Engineer: The surface this antibody Fv covers lies on a STAS domain-containing protein, taking in its N-terminal segment, the end of a helix, and nearby loops and strands.

The target sequence is: MTEIHSHVLDPGRNRNGEDPLVPFLLGARHMPVAISARDVLRLDAHRLQILLVAQRQWQAEELPFTLSDITESFRAGLERLGLPATQFDRENAEPGPASGPENGKEALQ

The starting design is: VH: QVQLVQSGAEVKKPGASVKVSCKAFGYTFTDSVIHWVRQAPGQGLEWVGWIFIDVPWIRYAQKFQGRVTMTRDTSISTAYMELSRLRSDDTAVYYCARSLSGHFGTLASWGQGTMVTVSS VL: DIQMTQSPSSVSASVGDRVTIACQASQYIEDLLNWYQQRPGKAPQLLIYAASTLHSGVPSRFSGSGSGTDFTLTINSLQPEDFATYYCQQGYKGSLTFGGGTKLEIK

Backbone model:
């Protein structure tokens, strides 16, 4: 909770307000962030631009940036908007130690 | 209130490996990051790296890259640091420390330390 | 890596004195600067974080100031329990670096 800032992306863009993603990212400076796409119905270009800028900024600050619950619909949105379906996949984040399913232990990659 | 309890002292020969454990007690273990910091006798503090407990995020200080492996076992709230190819200048007290809530790089809770002695 | 230069390396003082310890970063680190106290034979303890914020339970005679590259720890009205080694530490960009330490000794 307090060592990770977490945010769930809204299903779509609010017509009467700033995207909540923006104030979330501003408040999470110098913290690792975990963002979930589980509620996204259709990825739009505005939201995508914010996510791309954030990915670059967190990479430049050398802090973890993770986008999770990426669905096929979200990936199709990425391709529709001219990006690889894998743009936000885990291999673009800080690698942790390998974790096997053996012995019930988890190691971070 | 977080309490970190580390494994006992180790004596190792050059070339060996050591694995130090750090068991966390307290309500806020989840969402935690554990840092490892060492201190050679009579010397200052040196950061070794950090590992997140519940997510696959880790970083090692450049000096230790290739020799250190940090892991954890969430079922028993325990983090581990393993240092390989030991040499005499690895003799130090090794501390685990937990970040302050909301301040990733601030070390609020420290274990008691584990002395690792590397001698021929 | 961001280097942290701490001065002086040692200081002798009397109970009741004011002591000031300096810490300089090799590059801009905003206010991501922490201070620790380490008593002999003990683990370090957090005193100040975010350059100037006093950690819970730390006596108010401790204070911190600075931003950017130059930081200061001040101990007002030194007490017997304050004889220890003090470290600054930066946490900018997810990697940590400590200063070399300042040993505070009683006269």
């Amino acid at each position: 909770m307090t060592e990770i800032h977490s945010h769930v992306l809204d299903p779509g863009r609010n017509r009467n307000g700033e995207d909540p993603l923006v104030p979330f990212l501003l408040g999470a400076r110098h913290m690792p962030v975990a963002i979930s796409a589980r509620d996204v119905l259709r990825l739009d270009a505005h939201r995508l631009q914010i996510l791309l800028v954030a990915q670059r900024q967190w990479q430049a600050e050398e802090l973890p940036f993770t986008l999770s619950d990426i669905t096929e619909s979200f990936r199709a949105g990425l391709e529709r908007l001219g990006l690889p379906a894998t743009q936000f996949d885990r291999e673009n984040a800080e690698p942790g130690p390998a974790s096997g399913p053996e012995n019930g232990k988890e190691a971070l990659q | 209130q977080v309490q970190l309890v580390q494994s006992g002292a180790e004596v190792k020969k050059p070339g060996a490996s050591v694995k130090v454990s750090c068991k966390a007690f307290g309500y806020t273990f989840t969402d935690s990051v554990i840092h490892w910091v060492r201190q050679a006798p009579g010397q200052g503090l040196e950061w070794v790296g950090w590992i997140f407990i519940d997510v696959p995020w880790i970083r090692y200080a450049q000096k230790f890259q290739g020799r250190v492996t940090m892991t954890r076992d969430t079922s028993i709230s325990t983090a581990y640091m393993e240092l390989s190819r030991l040499r005499s200048d690895d003799t130090a007290v090794y501390y685990c420390a937990r970040s302050l809530s909301g301040h990733f790089g601030t070390l609020a809770s420290w274990g008691q330390g584990t002395m690792v002695t590397v001698s021929s | 890596d961001i280097q942290m230069t701490q001065s002086p390396s040692s200081v002798s003082a009397s109970v009741g004195d004011r002591v000031t310890i300096a810490c300089q970063a090799s590059q801009y680190i905003e206010d991501l600067l922490n201070w620790y106290q380490q008593r002999p034979g003990k683990a370090p303890q957090l005193l100040i974080y975010a350059a100037s914020t006093l950690h819970s339970g730390v006596p108010s005679r401790f204070s911190g100031s600075g931003s950017g590259t130059d930081f200061t720890l001040t101990i007002n009205s030194l007490q017997p329990e304050d004889f220890a080694t003090y470290y600054c530490q930066q946490g900018y960009k997810g990697s940590l670096t400590f200063g070399g330490g300042t040993k505070l000794e009683i006269k």

Analyst: H: and L: mark the binder's heavy and light chains, and target residues have no prefix. Numbering is sequential along each chain. All structures and binding effects here are model predictions, and experiments might show something different.

Engineer: The first design carries L:Tyr92Leu in CDR-L3, where the tyrosine only grazes His30. Is the predicted effect on affinity positive, negative or null?

Analyst: Positive. The leucine rests against Glu61 and the binder shifts. L:Gly94 gains a backbone hydrogen bond with Glu61, and L:Ser95 bonds to Glu62, although H:Ser99 loses touch with Glu3. The smaller side chain probably lets the loop settle against the glutamates. This becomes the working design, on which subsequent mutations are made.

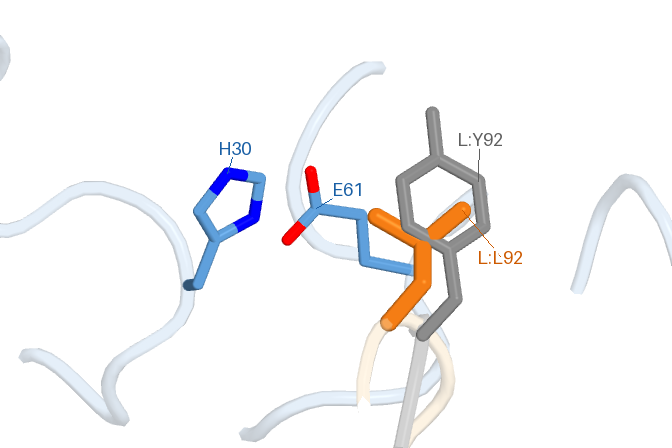
L:Tyr92Leu near His30 and Glu61, with the old binder overlaid on the new pose, the old side chain gray, the new one orange and target residues blue. Only one of the repeated predictions is pictured each time, with dashes for its possible hydrogen bonds; only those that persist from model to model count as bonds in the text.

Engineer: L:Ser95Asp replaces that CDR-L3 serine, which bonds to Glu62 through both backbone and side chain. Is it expected to improve binding, or is it a liability?

Analyst: It's a severe liability in the model. The aspartate puts a negative charge beside Glu62, and L:Lys93 loses its contact with that residue. Trading a hydrogen bond donor for a repelling charge is the likely cause.

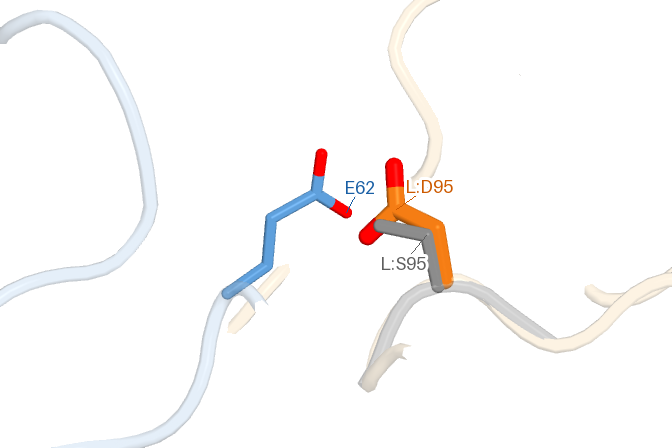
L:Ser95Asp beside Glu62, with the old binder overlaid on the new pose.

Engineer: L:Ser95Val puts an uncharged side chain in place of the same Glu62 partner. In the computational model, does it tighten or loosen the complex?

Analyst: It loosens it greatly. Valine finds no stable contact, and in the shifted pose H:Val55 and H:Trp57 leave Ile4 while H:Arg59 leaves Glu62. Avoiding repulsion seems insufficient, so the serine's small size and hydroxyl probably matter.

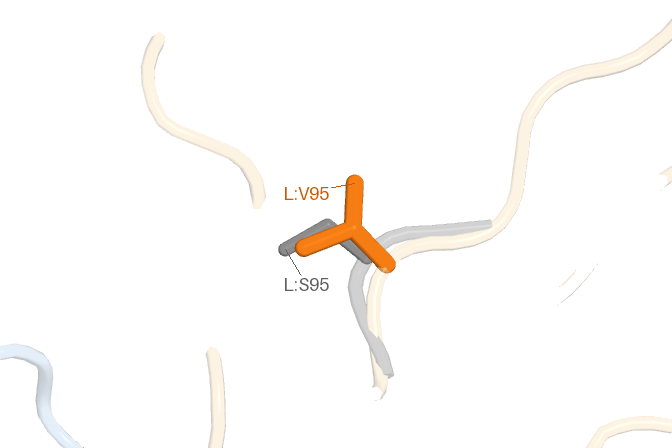
L:Ser95Val with the old binder overlaid and no target residue near enough to draw.

Engineer: In CDR-H3, H:Ser101Glu changes a serine lying against Met1. Is the computed effect on affinity positive, negative or null?

Analyst: Essentially null. The pose moves, but the glutamate lies against Met1 too, apparently offering nothing extra. The working design keeps serine.

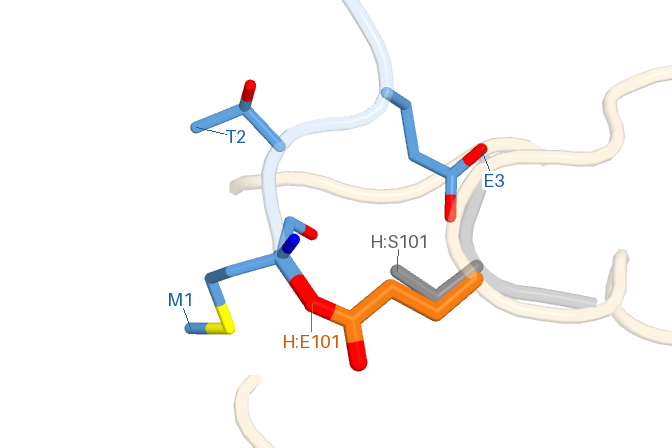
H:Ser101Glu near Met1, Thr2 and Glu3, with the old binder overlaid.

Engineer: H:Ser99Val alters a CDR-H3 residue that currently has no steady contact. Does the model expect better binding or a liability?

Analyst: It expects better binding. With a shift in pose, the valine reaches Glu3. A glutamate has nonpolar carbons beneath its charged tip, and valine may fit against those. This mutation joins the working design.

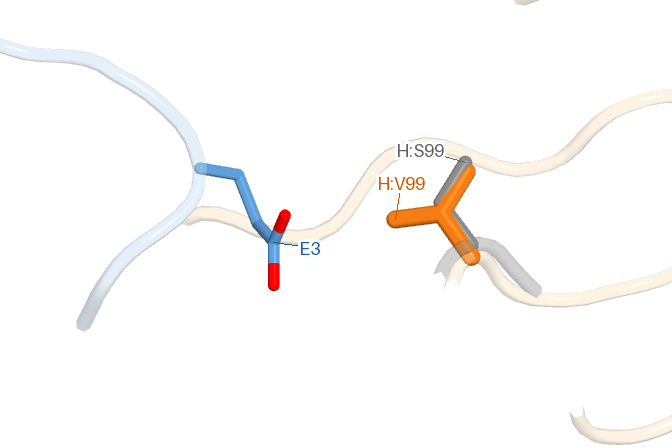
H:Ser99Val beside Glu3, with the old binder overlaid.

Engineer: H:Asp31Gly removes a CDR-H1 side chain that just brushes Met1 and Glu3. Does the modelled complex tighten or loosen?

Analyst: Neither; it holds about as well as before. The glycine forms a backbone-to-backbone hydrogen bond with Glu3, but added loop flexibility may offset that. The aspartate stays.

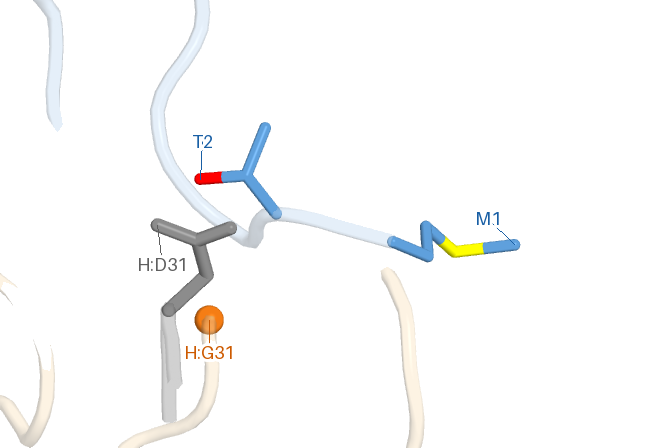
H:Asp31Gly near Met1 and Thr2.

Engineer: H:Trp50Val shrinks the CDR-H2 residue that sits against Pro64. Is its predicted effect on affinity positive, negative or null?

Analyst: Negative. Valine makes no lasting contact, and H:Trp57 slips from Ile4 and Thr66 onto Leu63. New hydrogen bonds from H:Asp31 to Met1 and H:Ser101 to Glu3 don't compensate. Proline rings pack well on broad aromatic faces, and valine is probably too short to substitute.

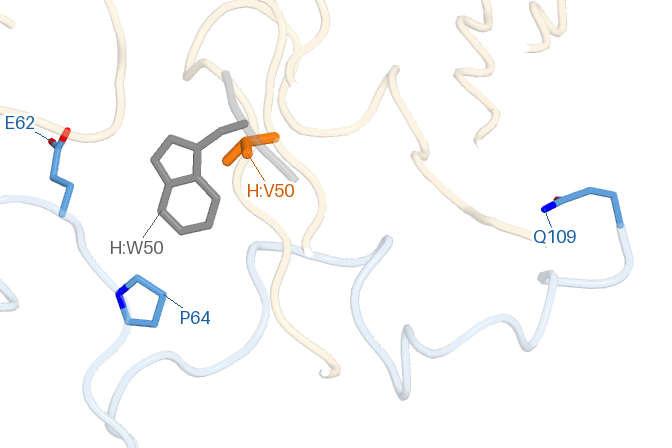
H:Trp50Val with Glu62, Pro64 and Gln109.

Engineer: H:His103Arg changes a CDR-H3 histidine in faint contact with Met31. Should it improve binding, or be a liability?

Analyst: Neither; it's predicted to be neutral. The arginine only skims Glu3, while H:Asp31 gains a bond to the Met1 backbone. No salt bridge forms, which may be why the positive charge brings no benefit. The histidine stays.

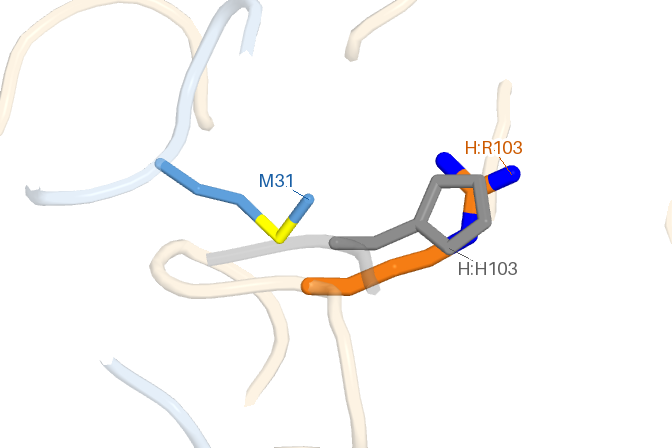
H:His103Arg near Met31.

Engineer: L:Gly94Arg adds a side chain where CDR-L3 bonds backbone to backbone with Glu61. Does that tighten or loosen the computed complex?

Analyst: It loosens it sharply. Yet the arginine keeps the backbone bond, forms a salt bridge with Glu61, bonds to the His30 backbone, and lies against His30 and Leu63. Those contacts don't explain the loss. The pose shifts, so perhaps the loop needs glycine's compactness or backbone freedom.

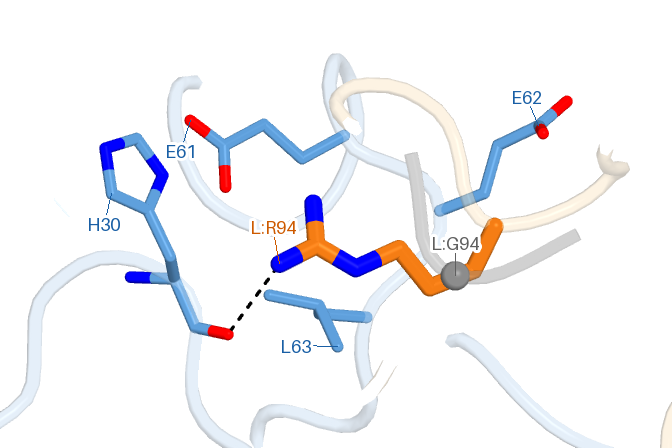
L:Gly94Arg among His30, Glu61, Glu62 and Leu63.

Engineer: H:Phe52Ile replaces a CDR-H2 ring resting on Ile4 and Pro32. Is the modelled effect on affinity positive, negative or null?

Analyst: Positive. Isoleucine keeps both partners, and in the adjusted pose H:Asp31 bonds to the Met1 backbone and H:Ser101 to Glu3. The smaller hydrophobic group may seat the target's N-terminal segment better without sacrificing packing. It is carried into the working design.

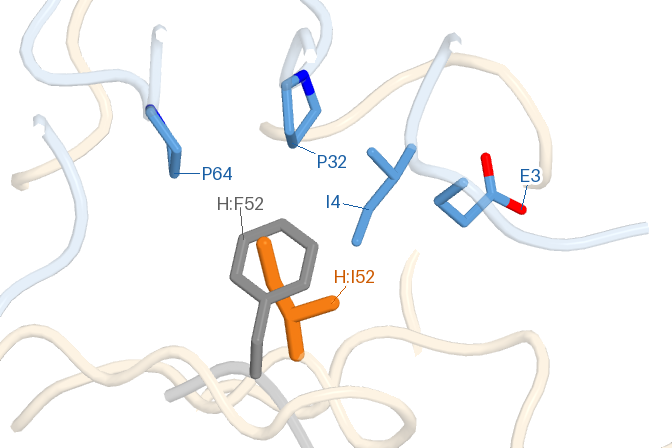
H:Phe52Ile with Glu3, Ile4, Pro32 and Pro64.

Engineer: H:Phe104Tyr adds a hydroxyl to the CDR-H3 ring nestled against Pro32 and Leu63. Is that a predicted improvement in binding or a liability?

Analyst: A large predicted liability. Tyrosine keeps those contacts and adds Met31, and H:Ile52 reaches Pro64, but the binder moves and L:Lys93 loses Glu61. This nonpolar patch may have trouble accommodating the extra length or polarity.

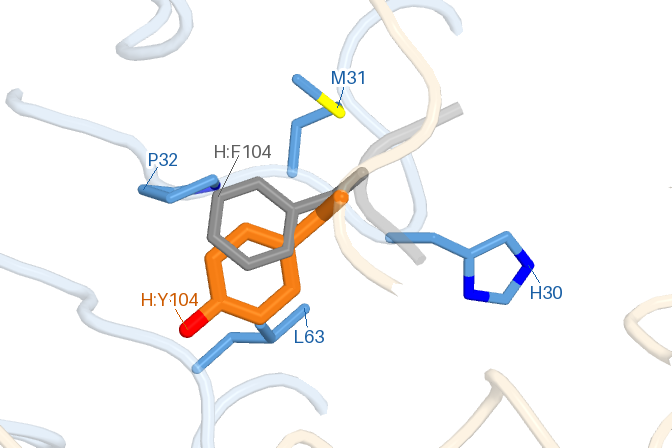
H:Phe104Tyr among His30, Met31, Pro32 and Leu63.

Engineer: H:Asp54Asn removes a charge from CDR-H2, at a residue that hardly reaches Thr2. In the model, is the complex tighter or looser?

Analyst: Neither; its strength is about the same. Asparagine has no consistent contact, suggesting that this position is peripheral. The mutation isn't kept.

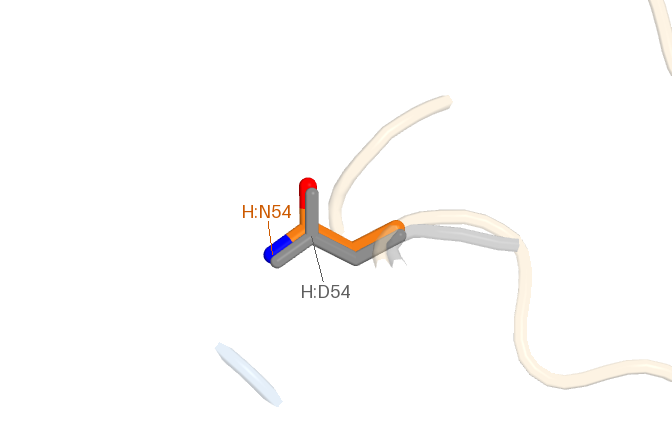
H:Asp54Asn with the old binder overlaid and no target residue near enough to draw.

Engineer: L:Ser95Asp comes up again, now alongside H:Val99 and H:Ile52, with the serine still bonded to Glu62. Is the expected effect on affinity positive, negative or null?

Analyst: Negative, though less drastically than before. The aspartate keeps the backbone bond and touches Glu62, but the hydroxyl's bond is gone and like charges are again close, which probably accounts for the loss.

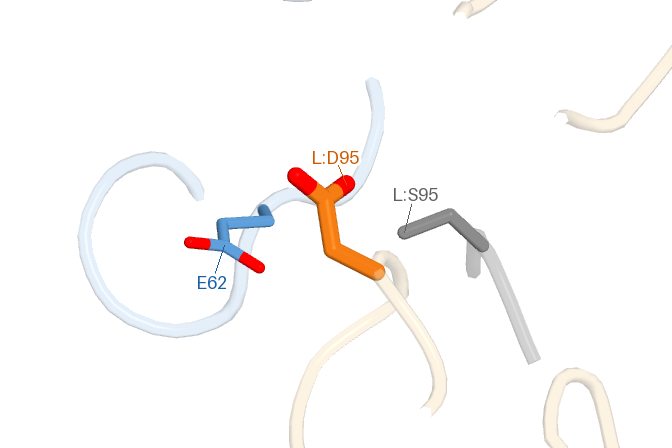
L:Ser95Asp beside Glu62.

Engineer: L:Gly94Leu puts a nonpolar side chain on the residue that bonds to the Glu61 backbone. Does it improve computed binding, or is it a liability?

Analyst: It's a liability. The backbone bond survives and leucine adds contact with Leu63, so again the contacts give no explanation. Both arginine and leucine shift the pose and fare worse, suggesting that bulk itself is unwelcome here.

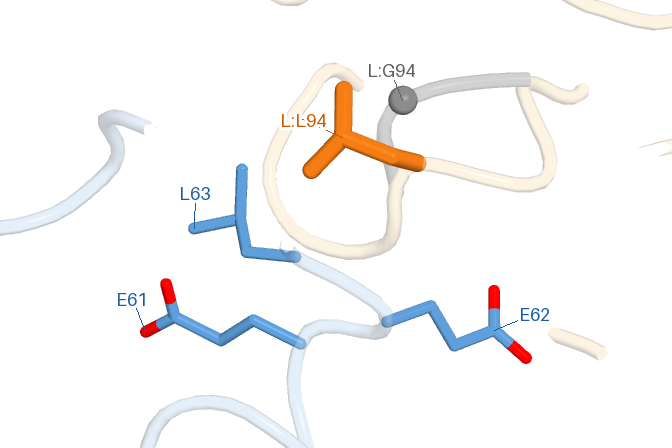
L:Gly94Leu with Glu61, Glu62 and Leu63.

Engineer: H:Phe104Trp sets a larger ring where phenylalanine meets Pro32 and Leu63. Does the predicted complex tighten or loosen?

Analyst: It loosens considerably. Like tyrosine, tryptophan adds Met31 while L:Lys93 loses Glu61, and this time the bond from H:Asp31 to Met1 also goes. Both larger rings seem to push the binder out of its preferred position.

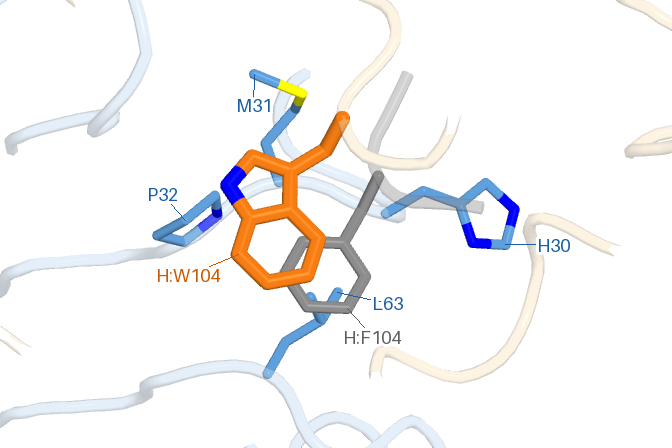
H:Phe104Trp among His30, Met31, Pro32 and Leu63.

Engineer: L:Glu30Trp is in CDR-L1. The glutamate has a salt bridge with Arg29 and a hydrogen bond to His30, but sits near the like-charged Glu61. Is the predicted effect on affinity positive, negative or null?

Analyst: Negative. Tryptophan loses both interactions and merely brushes Arg29. They appear to be worth more than any relief from repulsion.

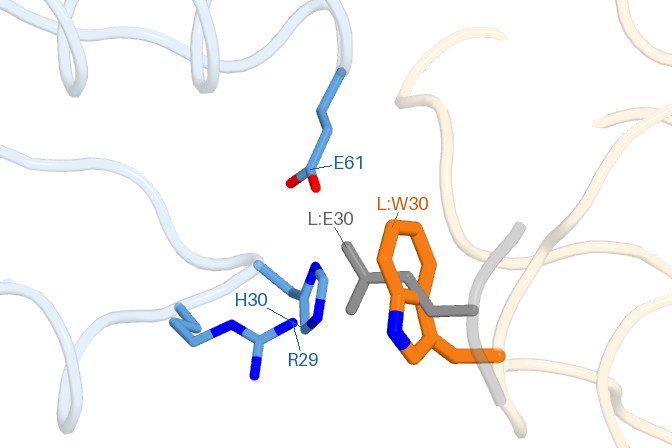
L:Glu30Trp with Arg29, His30 and Glu61.

Engineer: H:Ser101Gln lengthens the CDR-H3 serine, which now hydrogen-bonds to Glu3. Does it help modelled binding, or is it a liability?

Analyst: Neither; it's about neutral. Glutamine only grazes Met1 and Glu3, while H:Ile58 gains contact with Gly96 and L:Lys93 loses Glu61. Together with the glutamate result, this suggests a tolerant position. Serine remains.

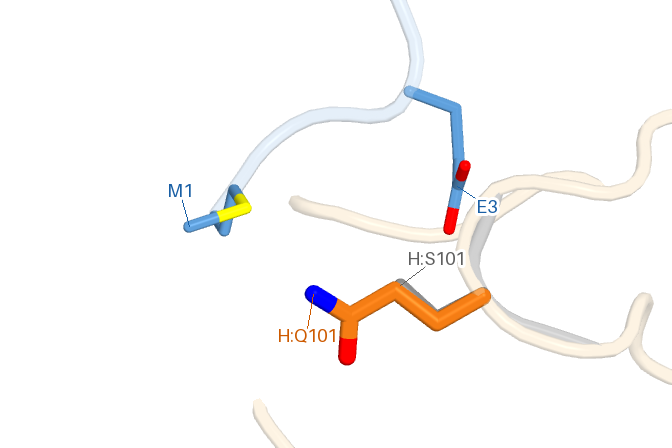
H:Ser101Gln near Met1 and Glu3, with the old binder overlaid.

Engineer: H:Val99Asn puts a polar group where the CDR-H3 valine leans on Glu3. In the model, does it tighten or loosen the complex?

Analyst: It loosens it greatly. Asparagine does hydrogen-bond to Glu3, and H:Phe104 reaches Met31, but H:Asp31 loses its bond to Met1 and L:Leu92 leaves Glu61. Since valine outperforms both serine and asparagine, nonpolar fit probably matters more here than a hydrogen bond.

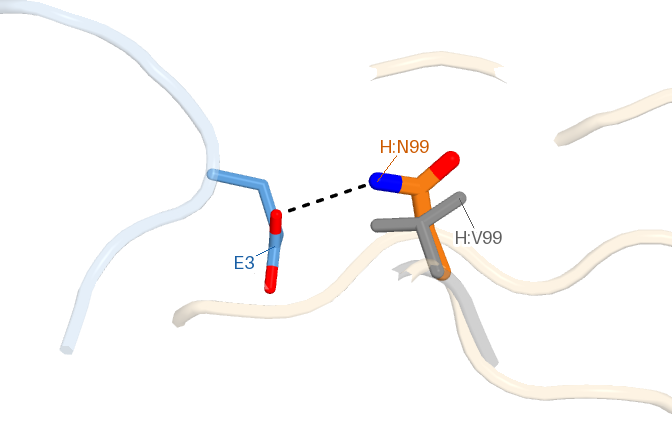
H:Val99Asn beside Glu3, with the old binder overlaid.

Engineer: Which design ranks highest overall?

Analyst: The one with L:Tyr92Leu + H:Ser99Val + H:Phe52Ile. It is predicted to bind far better than the starting design, and its interface is modelled with confidence.

Its sequence is: VH: QVQLVQSGAEVKKPGASVKVSCKAFGYTFTDSVIHWVRQAPGQGLEWVGWIIIDVPWIRYAQKFQGRVTMTRDTSISTAYMELSRLRSDDTAVYYCARVLSGHFGTLASWGQGTMVTVSS VL: DIQMTQSPSSVSASVGDRVTIACQASQYIEDLLNWYQQRPGKAPQLLIYAASTLHSGVPSRFSGSGSGTDFTLTINSLQPEDFATYYCQQGLKGSLTFGGGTKLEIK

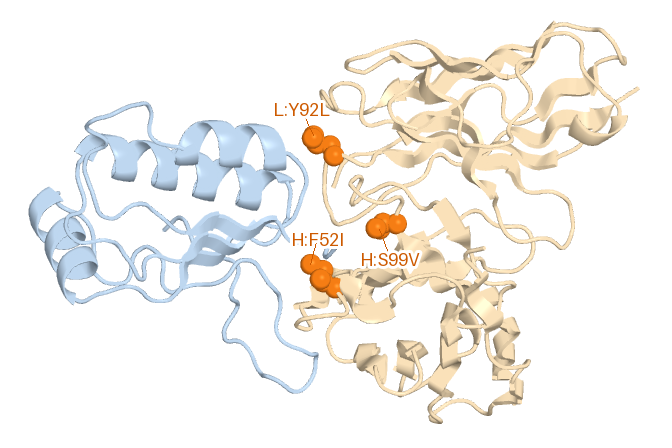
The whole final complex, with the target pale blue, the binder pale orange and side chains that differ from the start as orange spheres.

Engineer: What does this target want from a binder?

Analyst: The predictions favor closely sized hydrophobic side chains on the heavy chain: tryptophan at H:50 against Pro64, isoleucine at H:52 against Ile4 and Pro32, phenylalanine at H:104 against Pro32 and Leu63, and valine at H:99 against Glu3. On the light chain they favor a compact CDR-L3 along Glu61 and Glu62, with leucine at L:92 for packing and glycine at L:94 and serine at L:95 for hydrogen bonds. A glutamate at L:30 suits Arg29 and His30.

The substitutions at H:31, H:54, H:101 and H:103 make little predicted difference. The model argues against enlarging H:Phe104 or L:Gly94, shrinking H:Trp50, making H:99 polar, replacing L:Ser95 with an acidic or nonpolar residue, and giving up the salt bridge at L:30. It favors extra contacts only when the rest of the interface stays well seated.